# A nanobody against a DeoR-type protein from Erysipelotrichaceae

The surface covered by this nanobody lay in the C-terminal part of its target, an HTH deoR-type domain-containing protein from Erysipelotrichaceae. It comprised a helix, the strands beside it and their connecting loops. All structures were computed, and every change in binding describes how a prediction model rated the interface, with nothing measured.

Target sequence: MLTEERHQKLLNLVNTNQTVSTQELVDHLDTSESTLRRDLLELESKGLLWRIRGGAKARNIAGMNDNDSRVSARRTHNAPEKKKMAEFASQLIEPGDTVYIDGGTSTEFLIEQIQQKDAFYITNAIFHANKLAAKGFSVSLVGGQYKGVTETIIGEEACEFLGKYNFSIGFFGTNGVSQSGFTTPDISEGMLKRKAISRCQKSYVLADPSKFHLQQRVTFANPEDCTVITTKSADDLEGVIDMIALDKQQRKPA

Starting nanobody: QVQLQESGGGLVQAGGSLRLSCAASGTISFINRMGWYRQAPGKERELVASIKGLGQIKYADSVKGRFTISRDNAKNTVYLQMNSLKPEDTAVYYCAVREISDNIYEEDEYYWGQGTQVTVSS

Structure prediction before any mutation:
């Protein structure tokens, strides 16, 4: 495994779980403890995580002082893949669609790519609603409890709001894709994702390969409920989850 | 409560075609996914095809290219067009409707039809 690939997987584990032990990292990454200690030193020096006794902790500082490495590191690590997935996803929106757009960084790239003004957009994310409105699109913001850390609307009233809609198409982020389905660490976010997906005729999950074979605390959708838009698929997941792998659609040799 | 009425089964020669239909009635707030399963004697029930709304479709590998699922939402009816039938397609075909629970801790509700026999002779 290349050092860059190992660092990305390490960061994904830390950011997904908030806190991970060195032993959990050894077991998951199939590498030595000494290698991981060096990796953690390097990643901490770049401001991408905090080392703690026996493991690592996610940096919980939001992007408010984010002109520097934290925002750049998030966007740089996944930006080409997220842009490619977003460009494809934006082309799936047709005139007259009622579109649900989940919060998250992958769907932020989708918002940037959307050009269909004859569709009706609904989102639970403040950033997405603001951006869509600024682009001149018709947008409704889900009503409910405000979660300041993510700037999203969640909770029972938000689920009731979604129950009044029939979406022709929905776009979602995920924290994990496995043979058992789609997962996220937060139950309130999981409940909202599940409710929205149940109201969609078509559901797409934007997930780069760093999300594969991860299983978080809460399952919000079964394997057959959503189609994954990704750059490169995994053979074992293609057996149970419909996937659109965009690198297969490019005619370039490795 | 959902009630499912299947029709269109029967006996057909290998290479022939059949069209199954399944109409759903009763109290349904939102039908998320409808589909067809089959069970041959001595075997487990297996998915043949399913459709979510008018959109996402999944087929078993053994029927891809030969079977086509479609749905008429106005009639709450799902169809299975079966072409190029083979003796191994012989089974009881069951219509299924899946309602997805709003509660993460509750399992989804499945409603099954009584089944219709499809027999393909060589």
């Amino acid at each position: 495994m290349l050092t860059e690939e190992r660092h990305q997987k390490l960061l994904n584990l830390v950011n997904t779980n908030q806190t991970v032990s060195t032993q959990e990292l050894v077991d998951h990454l199939d590498t030595s403890e000494s290698t991981l200690r060096r990796d953690l030193l390097e990643l901490e020096s770049k401001g991408l995580l905090w080392r703690i006794r026996g493991g690592a902790k996610a940096r919980n500082i939001a992007g408010m002082n984010d002109n520097d490495s934290r925002v750049s590191a998030r966007r740089t690590h996944n930006a080409p893949e997220k842009k490619k997935m977003a460009e494809f996803a934006s082309q799936l929106i047709e005139p007259g669609d009622t579109v649900y757009i989940d919060g998250g960084t992958s769907t932020e790239f989708l918002i940037e790519q959307i050009q269909q003004k004859d569709a009706f957009y609904i989102t639970n994310a403040i950033f997405h609603a603001n951006k869509l409105a600024a682009k001149g699109f018709s947008v409704s913001l889900v009503g409910g409890q405000y979660k300041g850390v993510t700037e999203t609307i969640i909770g029972e009233e938000a689920c009731e709001f979604l129950g009044k809609y029939n979406f022709s198409i929905g776009f979602f982020g995920t924290n994990g894709v496995s043979q058992s389905g789609f997962t996220t660490p937060d139950i309130s976010e999981g409940m909202l994702k599940r409710k929205a997906i149940s109201r969609c005729q078509k559901s797409y999950v934007l997930a780069d390969p760093s999300k594969f074979h991860l299983q978080q605390r809460v399952t919000f959708a079964n394997p057959e409920d959503c189609t994954v838009i990704t750059t490169k698929s995994a053979d074992d997941l293609e057996g149970v989850i419909d996937m659109i792998a965009l690198d297969k659609q490019q005619r370039k040799p490795a | 409560q959902v009630q499912l009425q299947e029709s269109g089964g029967g006996l057909v020669q290998a290479g022939g075609s059949l069209r199954l239909s399944c109409a759903a009635s009763g109290t349904i707030s939102f039908i998320n996914r409808m589909g067809w399963y089959r069970q041959a004697p001595g075997k487990e029930r297996e998915l043949v095809a399913s459709i979510k709304g008018l959109g996402q479709i999944k087929y078993a590998d053994s029927v891809k290219g030969r079977f086509t699922i479609s749905r008429d939402n106005a009639k709450n009816t799902v169809y299975l067009q079966m072409n190029s039938l083979k003796p191994e397609d012989t089974a009881v075909y069951y219509c299924a409707v899946r309602e997805i629970s709003d509660n993460i801790y509750e399992e989804d509700e499945y409603y099954w039809g009584q089944g219709t026999q499809v027999t393909v002779s060589s």

Residues are numbered sequentially along each chain, without an antibody numbering scheme. Every substitution was in the binder, and each candidate was built on the running best and compared with it.

## The helix and its neighboring strands

The first candidate changed isoleucine 31 to asparagine, glutamine 56 to asparagine and isoleucine 100 to methionine, and predicted binding was stronger. In CDR1, Ile31 had made no consistent contact, whereas Asn31 hydrogen-bonded to the target's Ser198 backbone, a bond that the binder's Asn32 lost. In CDR2, the shorter Asn56 left the target's Lys202 but kept hydrogen bonds to Thr227 and the Ser203 backbone. In CDR3, Ile100 had rested on the target's Ser198, while Met100 also reached Arg194, Ile197 and Asp225. Its flexible, unbranched chain may have fitted better between helix and loop. All three substitutions were carried forward.

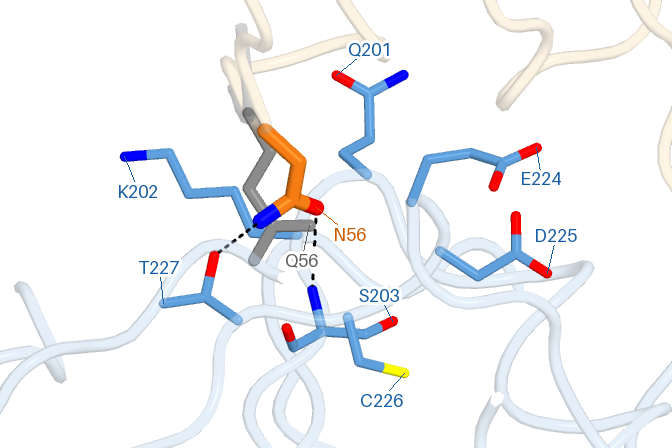
Glutamine 56 to asparagine near the target's Lys202, Ser203 and Thr227, with the old side chain gray, the new one orange and target residues blue. Dashes in these pictures mark polar contacts in a single prediction; only those that persist from model to model count as bonds in the text.

Changing phenylalanine 30 to serine and lysine 58 to leucine raised predicted affinity. Phe30 had lain against the target's Asn166, Phe167 and Gln201, and Ser30 hydrogen-bonded to Gln201 instead. Position 58 exchanged a hydrogen bond to the target's Gly239 backbone for contact with Val240, a plausible partner for a nonpolar leucine. This candidate became the running best.

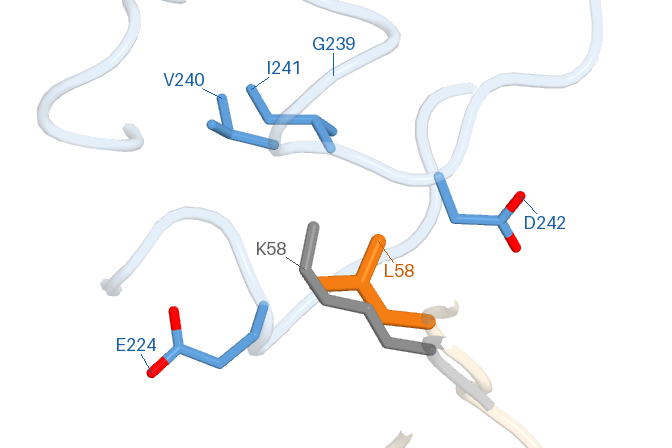
Lysine 58 to leucine beside the target's Gly239, Val240 and Ile241.

## CDR3 and the flanking loops

With asparagine 103 to aspartate and tyrosine 105 to phenylalanine, predicted binding was essentially unchanged. Either residue at 103 only grazed the target's Arg194, and the ring at 105 loosened its contact with Ile187. Neither the added charge nor the missing hydroxyl seemed to matter much, and the running best stayed.

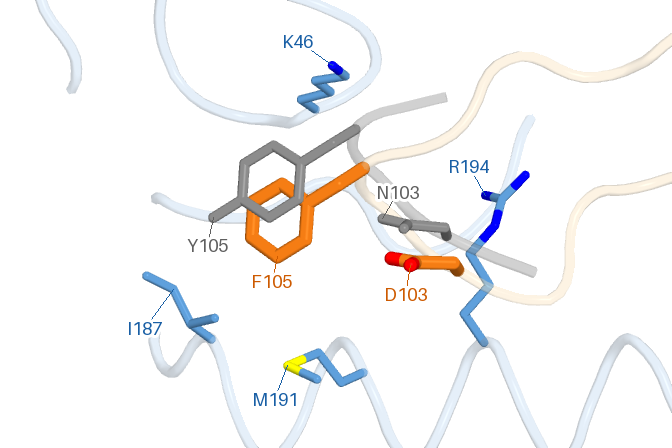
Asparagine 103 to aspartate and tyrosine 105 to phenylalanine near the target's Ile187, Met191 and Arg194, with the old binder overlaid on the new pose.

Asparagine 56 to threonine, serine 101 to glycine and isoleucine 104 to valine together made predicted binding much weaker. Thr56 held the target's Thr227 but lost Ser203, while the binder's Lys52 lost its bonds to Ser203 and Asp225. Gly101 kept the backbone hydrogen bond to the target's Arg194, and Val104 traded Gly190 for Val218. A poorer CDR2 fit or a more flexible CDR3 could have contributed. The candidate was dropped.

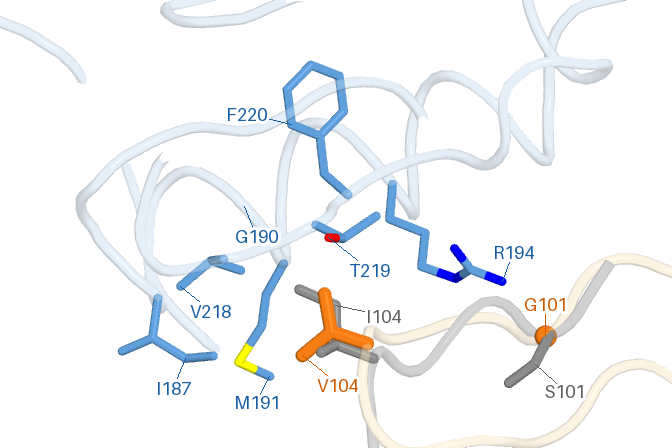
Serine 101 to glycine and isoleucine 104 to valine beside the target's Ile187, Met191, Arg194 and Val218.

Predicted affinity fell with serine 30 to tyrosine, asparagine 31 to tyrosine and isoleucine 104 to phenylalanine. Tyr30 lost the bond to the target's Gln201 and found no lasting partner. Tyr31 lay against the target but gave up hydrogen bonds to the Ser198 and Arg199 backbone, which a compact amide probably reached more easily. Phe104 exchanged the target's Ile187 for Val218. None was kept.

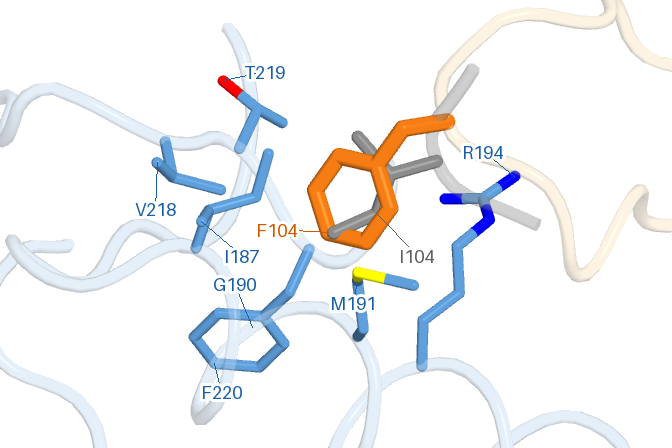
Isoleucine 104 to phenylalanine among the target's Ile187, Gly190, Met191, Arg194 and Val218.

Another candidate returned asparagine 56 to glutamine and methionine 100 to isoleucine, and changed asparagine 103 to aspartate. Predicted affinity fell sharply. Gln56 preserved the hydrogen bonds of Asn56, and Asp103 remained marginal, but Ile100 lost the target's Ile197 and Ser198 and only brushed Arg194 and Asp225. Since Asp103 had been tolerated earlier, the reversions were the likelier cause. The running best stood.

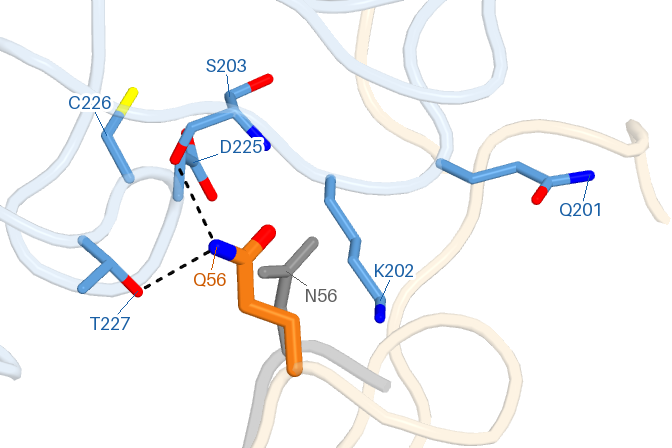
Asparagine 56 to glutamine near the target's Lys202, Ser203 and Thr227, with the old binder overlaid on the new pose.

## Charged contacts and the CDR2 edge

Arginine 33 to glutamine, glycine 53 to glutamate and aspartate 102 to serine gave far weaker predicted binding. Gln33 preserved the contacts with the target's Glu224, and position 53 stayed at the fringe of Gln201. Ser102 still touched the target's Lys195 but could not form the aspartate's salt bridge. That loss may have mattered, as may replacing a flexible glycine in CDR2. The candidate was set aside.

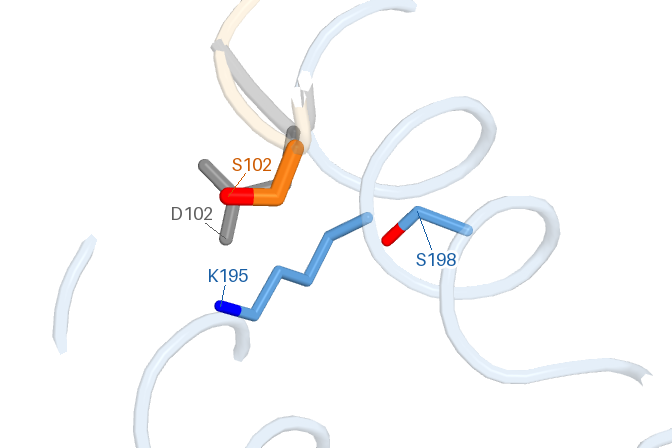
Aspartate 102 to serine beside the target's Lys195 and Ser198.

Predicted affinity rose with glycine 55 to serine, arginine 98 to lysine and tyrosine 105 to phenylalanine. Lys98 retained the salt bridges to the target's Glu224 and Asp225. Unlike Arg98, it neither touched Asn222 nor sat close to the positive Arg194, which may have eased repulsion. Phe105 stayed on the target's Ile187. Position 55 shifted its light contact from the target's Gln201 and Lys202 to Asp242 and Ala254, while the binder's Leu58 gained Glu224 and Ile241. All three substitutions entered the running best.

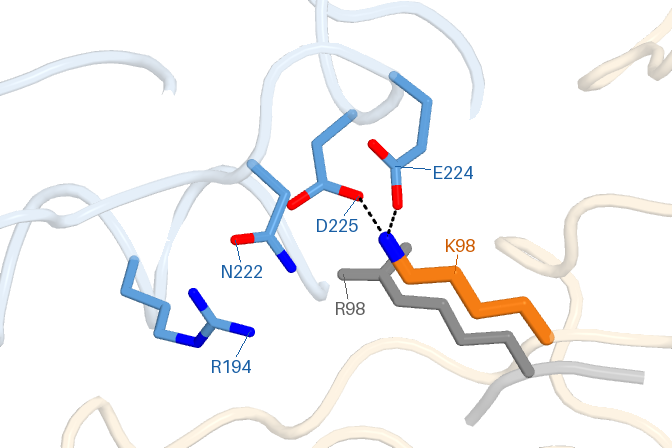
Arginine 98 to lysine among the target's Arg194, Asn222, Glu224 and Asp225.

Asparagine 56 to threonine with serine 101 to tryptophan caused a large fall in predicted affinity. Thr56 kept its hold on the target's Thr227 but traded Asp242 for Cys226, and the binder's Lys52 lost its bond to Asp225. Trp101 made only the existing backbone bond to the target's Arg194, so its bulk brought no evident benefit. Neither was retained.

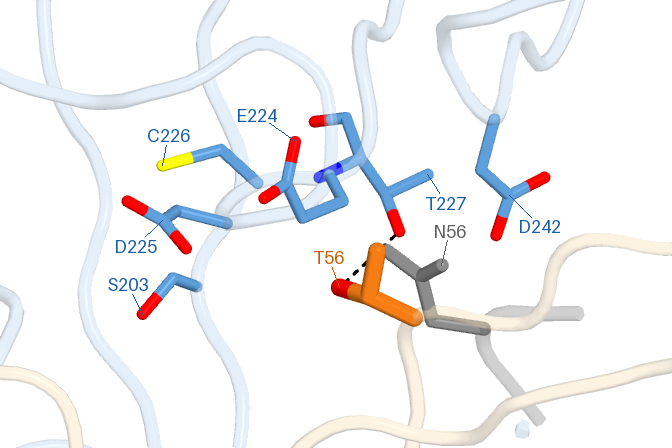
Asparagine 56 to threonine near the target's Cys226, Thr227 and Asp242.

When lysine 52 to asparagine, serine 101 to valine and phenylalanine 105 to tryptophan were combined, predicted binding was much weaker. The original residues had engaged the target's Asp225, Arg194 and Ile187, respectively. The model could not place this candidate reliably, leaving no new contacts to interpret, and it was discarded.

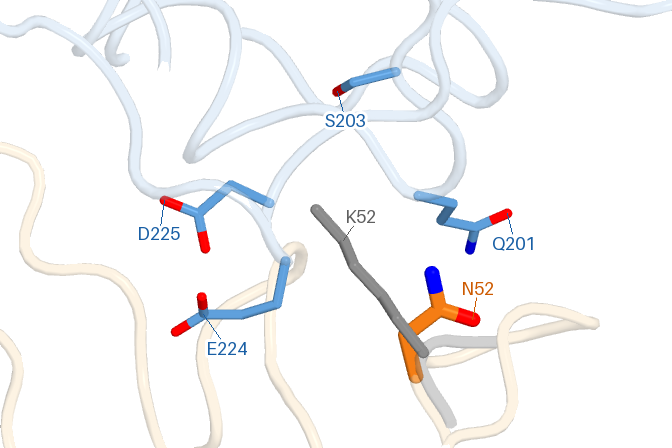
Lysine 52 to asparagine, shown with the target's Ser203, Glu224 and Asp225.

Arginine 33 to asparagine and isoleucine 57 to leucine lowered predicted affinity. Arg33 had lain along the target's Glu224 and hydrogen-bonded to its backbone, as glutamine also had, but Asn33 was apparently too short to do so. Both residues at 57 merely skimmed the target's Asp242. The running best was unchanged.

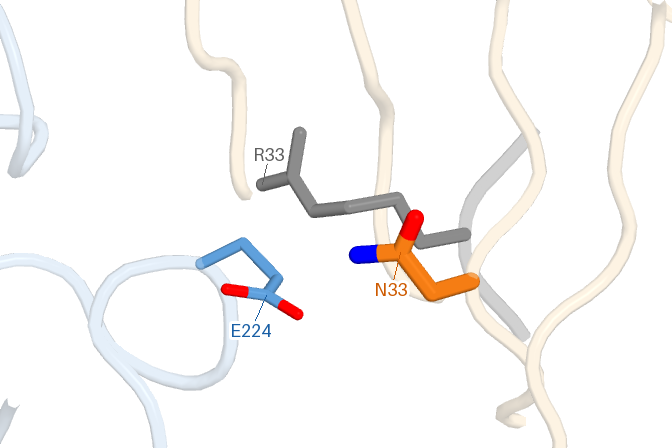
Arginine 33 to asparagine beside the target's Glu224.

Predicted binding was far weaker after asparagine 56 to aspartate, asparagine 103 to phenylalanine and tyrosine 110 to leucine. Asp56 left the target's Thr227 and Asp242 for a salt bridge with Lys202. Phe103 moved from the edge of Arg194 to the target's Glu4, Glu5 and Gln8, and Leu110 lost the tyrosine's faint contact with Glu224. The binder's Asp102 also stopped resting against Lys195, suggesting a displaced CDR3. The candidate was not kept.

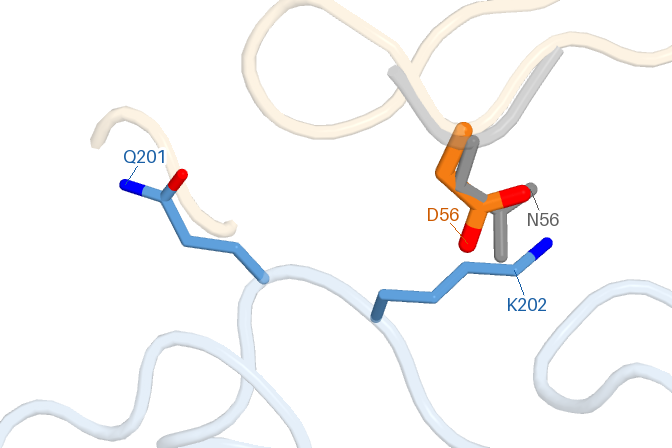
Asparagine 56 to aspartate near the target's Gln201 and Lys202, with the old binder overlaid on the new pose.

## The basic helix face and the acidic loop

Serine 55 to lysine, serine 101 to aspartate and aspartate 102 to tyrosine reduced predicted affinity greatly. Lys55 found no stable partner, and Asp101 kept only the backbone bond to the target's Arg194. Tyr102 lay against Lys195 without a salt bridge, so moving the negative charge by one position evidently did not replace that pairing. The binder's Arg33 also lost Glu224, and the candidate was dropped.

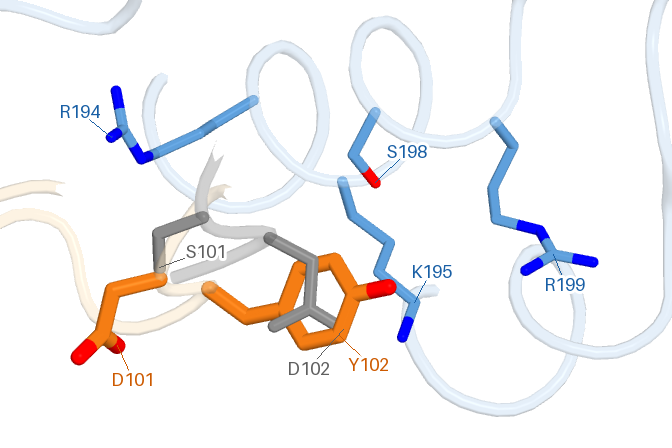
Serine 101 to aspartate and aspartate 102 to tyrosine beside the target's Arg194, Lys195 and Ser198.

With methionine 100 to arginine and aspartate 102 to leucine, predicted affinity fell steeply. No dependable pose emerged, so any explanation rested on the old contacts. The pair added a positive charge and removed a negative one opposite the target's Arg194 and Lys195, which was probably unfavorable. The running best remained.

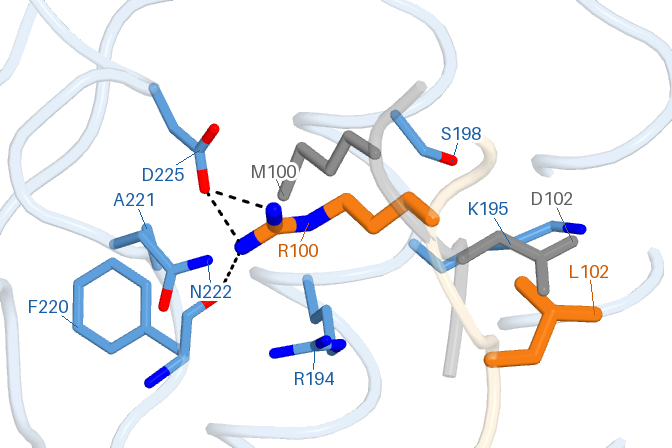
Methionine 100 to arginine and aspartate 102 to leucine, shown with the target's Arg194, Lys195 and Asp225.

Lysine 52 to isoleucine, asparagine 56 to lysine and aspartate 102 to tyrosine weakened predicted binding. The pose shifted, and Ile52, whose side chain cannot hydrogen-bond, left the target's Asp225 backbone for Glu224, Val240 and Ile241. Lys56 abandoned the target's Thr227 for the Glu238 backbone, and Tyr102 again lacked the Lys195 salt bridge. The new contacts apparently did not compensate, and none of the substitutions was adopted.

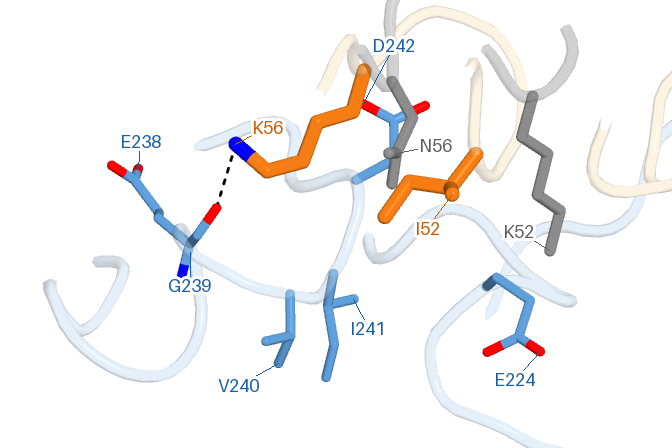
Lysine 52 to isoleucine and asparagine 56 to lysine near the target's Glu238, Val240 and Ile241, with the old binder overlaid on the new pose.

Returning lysine 98 to arginine and methionine 100 to isoleucine made predicted binding much weaker. Arg98 kept the salt bridges to the target's Glu224 and Asp225, while Ile100 lost Ile197 and made only glancing contact with Arg194, Ser198 and Asp225. This echoed the earlier reversion at 100 and pointed toward methionine, though neither candidate isolated it. The running best stayed.

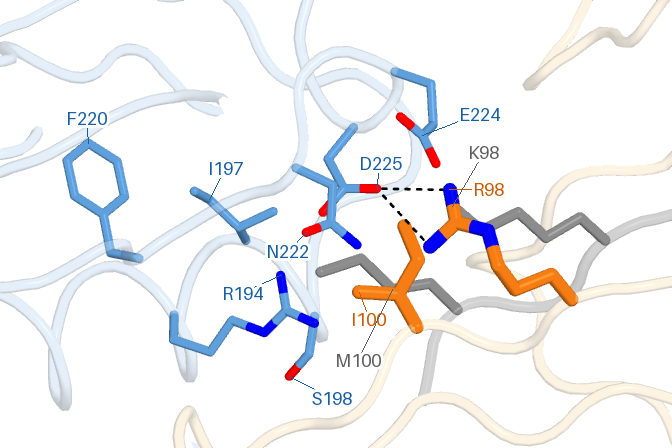
Lysine 98 to arginine and methionine 100 to isoleucine among the target's Arg194, Ile197, Glu224 and Asp225.

Isoleucine 57 to valine, phenylalanine 105 to tryptophan and aspartate 108 to asparagine brought a fall in predicted affinity. Position 57 remained peripheral, and the larger Trp105 lost the target's Ile187. Asn108 removed a negative charge near the target's Glu224 and Asp225, but it also lost the bond to Asn222 and reduced the Arg194 salt bridge to a hydrogen bond. These losses may have outweighed any relief from repulsion, and the candidate was set aside.

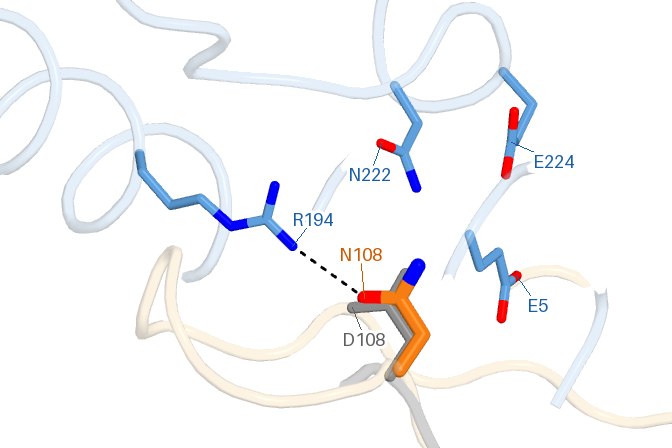
Aspartate 108 to asparagine near the target's Arg194, Asn222 and Glu224, with the old binder overlaid on the new pose.

## The overall design and the target's preferences

The overall best was the candidate that introduced Ser55, Lys98 and Phe105 on top of Ser30, Asn31, Asn56, Leu58 and Met100. Its interface was modelled with confidence, and its predicted binding was far stronger than that of the starting nanobody.

Final sequence: QVQLQESGGGLVQAGGSLRLSCAASGTISSNNRMGWYRQAPGKERELVASIKGLSNILYADSVKGRFTISRDNAKNTVYLQMNSLKPEDTAVYYCAVKEMSDNIFEEDEYYWGQGTQVTVSS

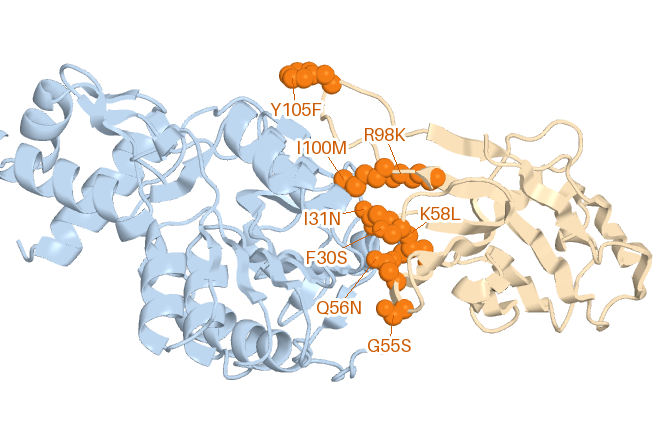
The whole final complex, with the target pale blue, the binder pale orange and side chains that differ from the start as orange spheres.

Because substitutions came in groups, the preferences at single positions were inferences. Along the target's helix, the predictions favored methionine at binder position 100 against Arg194, Ile197 and Ser198, with aspartates at 102 and 108 pairing with Lys195 and Arg194. They also favored serine at 101, isoleucine at 104 against Met191, phenylalanine or tyrosine at 105 against Ile187, and asparagine at 31 for the Ser198 backbone.

At the target's Glu224 and Asp225, the predictions favored lysine at binder position 98 for salt bridges, with the long side chains of Arg33 and Lys52 reaching the backbone. Beyond that loop, they favored asparagine at 56 for the target's Thr227 and leucine at 58 against Val240 and Ile241.

Predicted binding was weaker in candidates that removed the negative charge at binder position 102 or 108, replaced Met100, Ser101, Lys52 or Asn56, shortened Arg33, or placed tyrosines at 30 and 31 or tryptophan at 105, so these were the changes to avoid.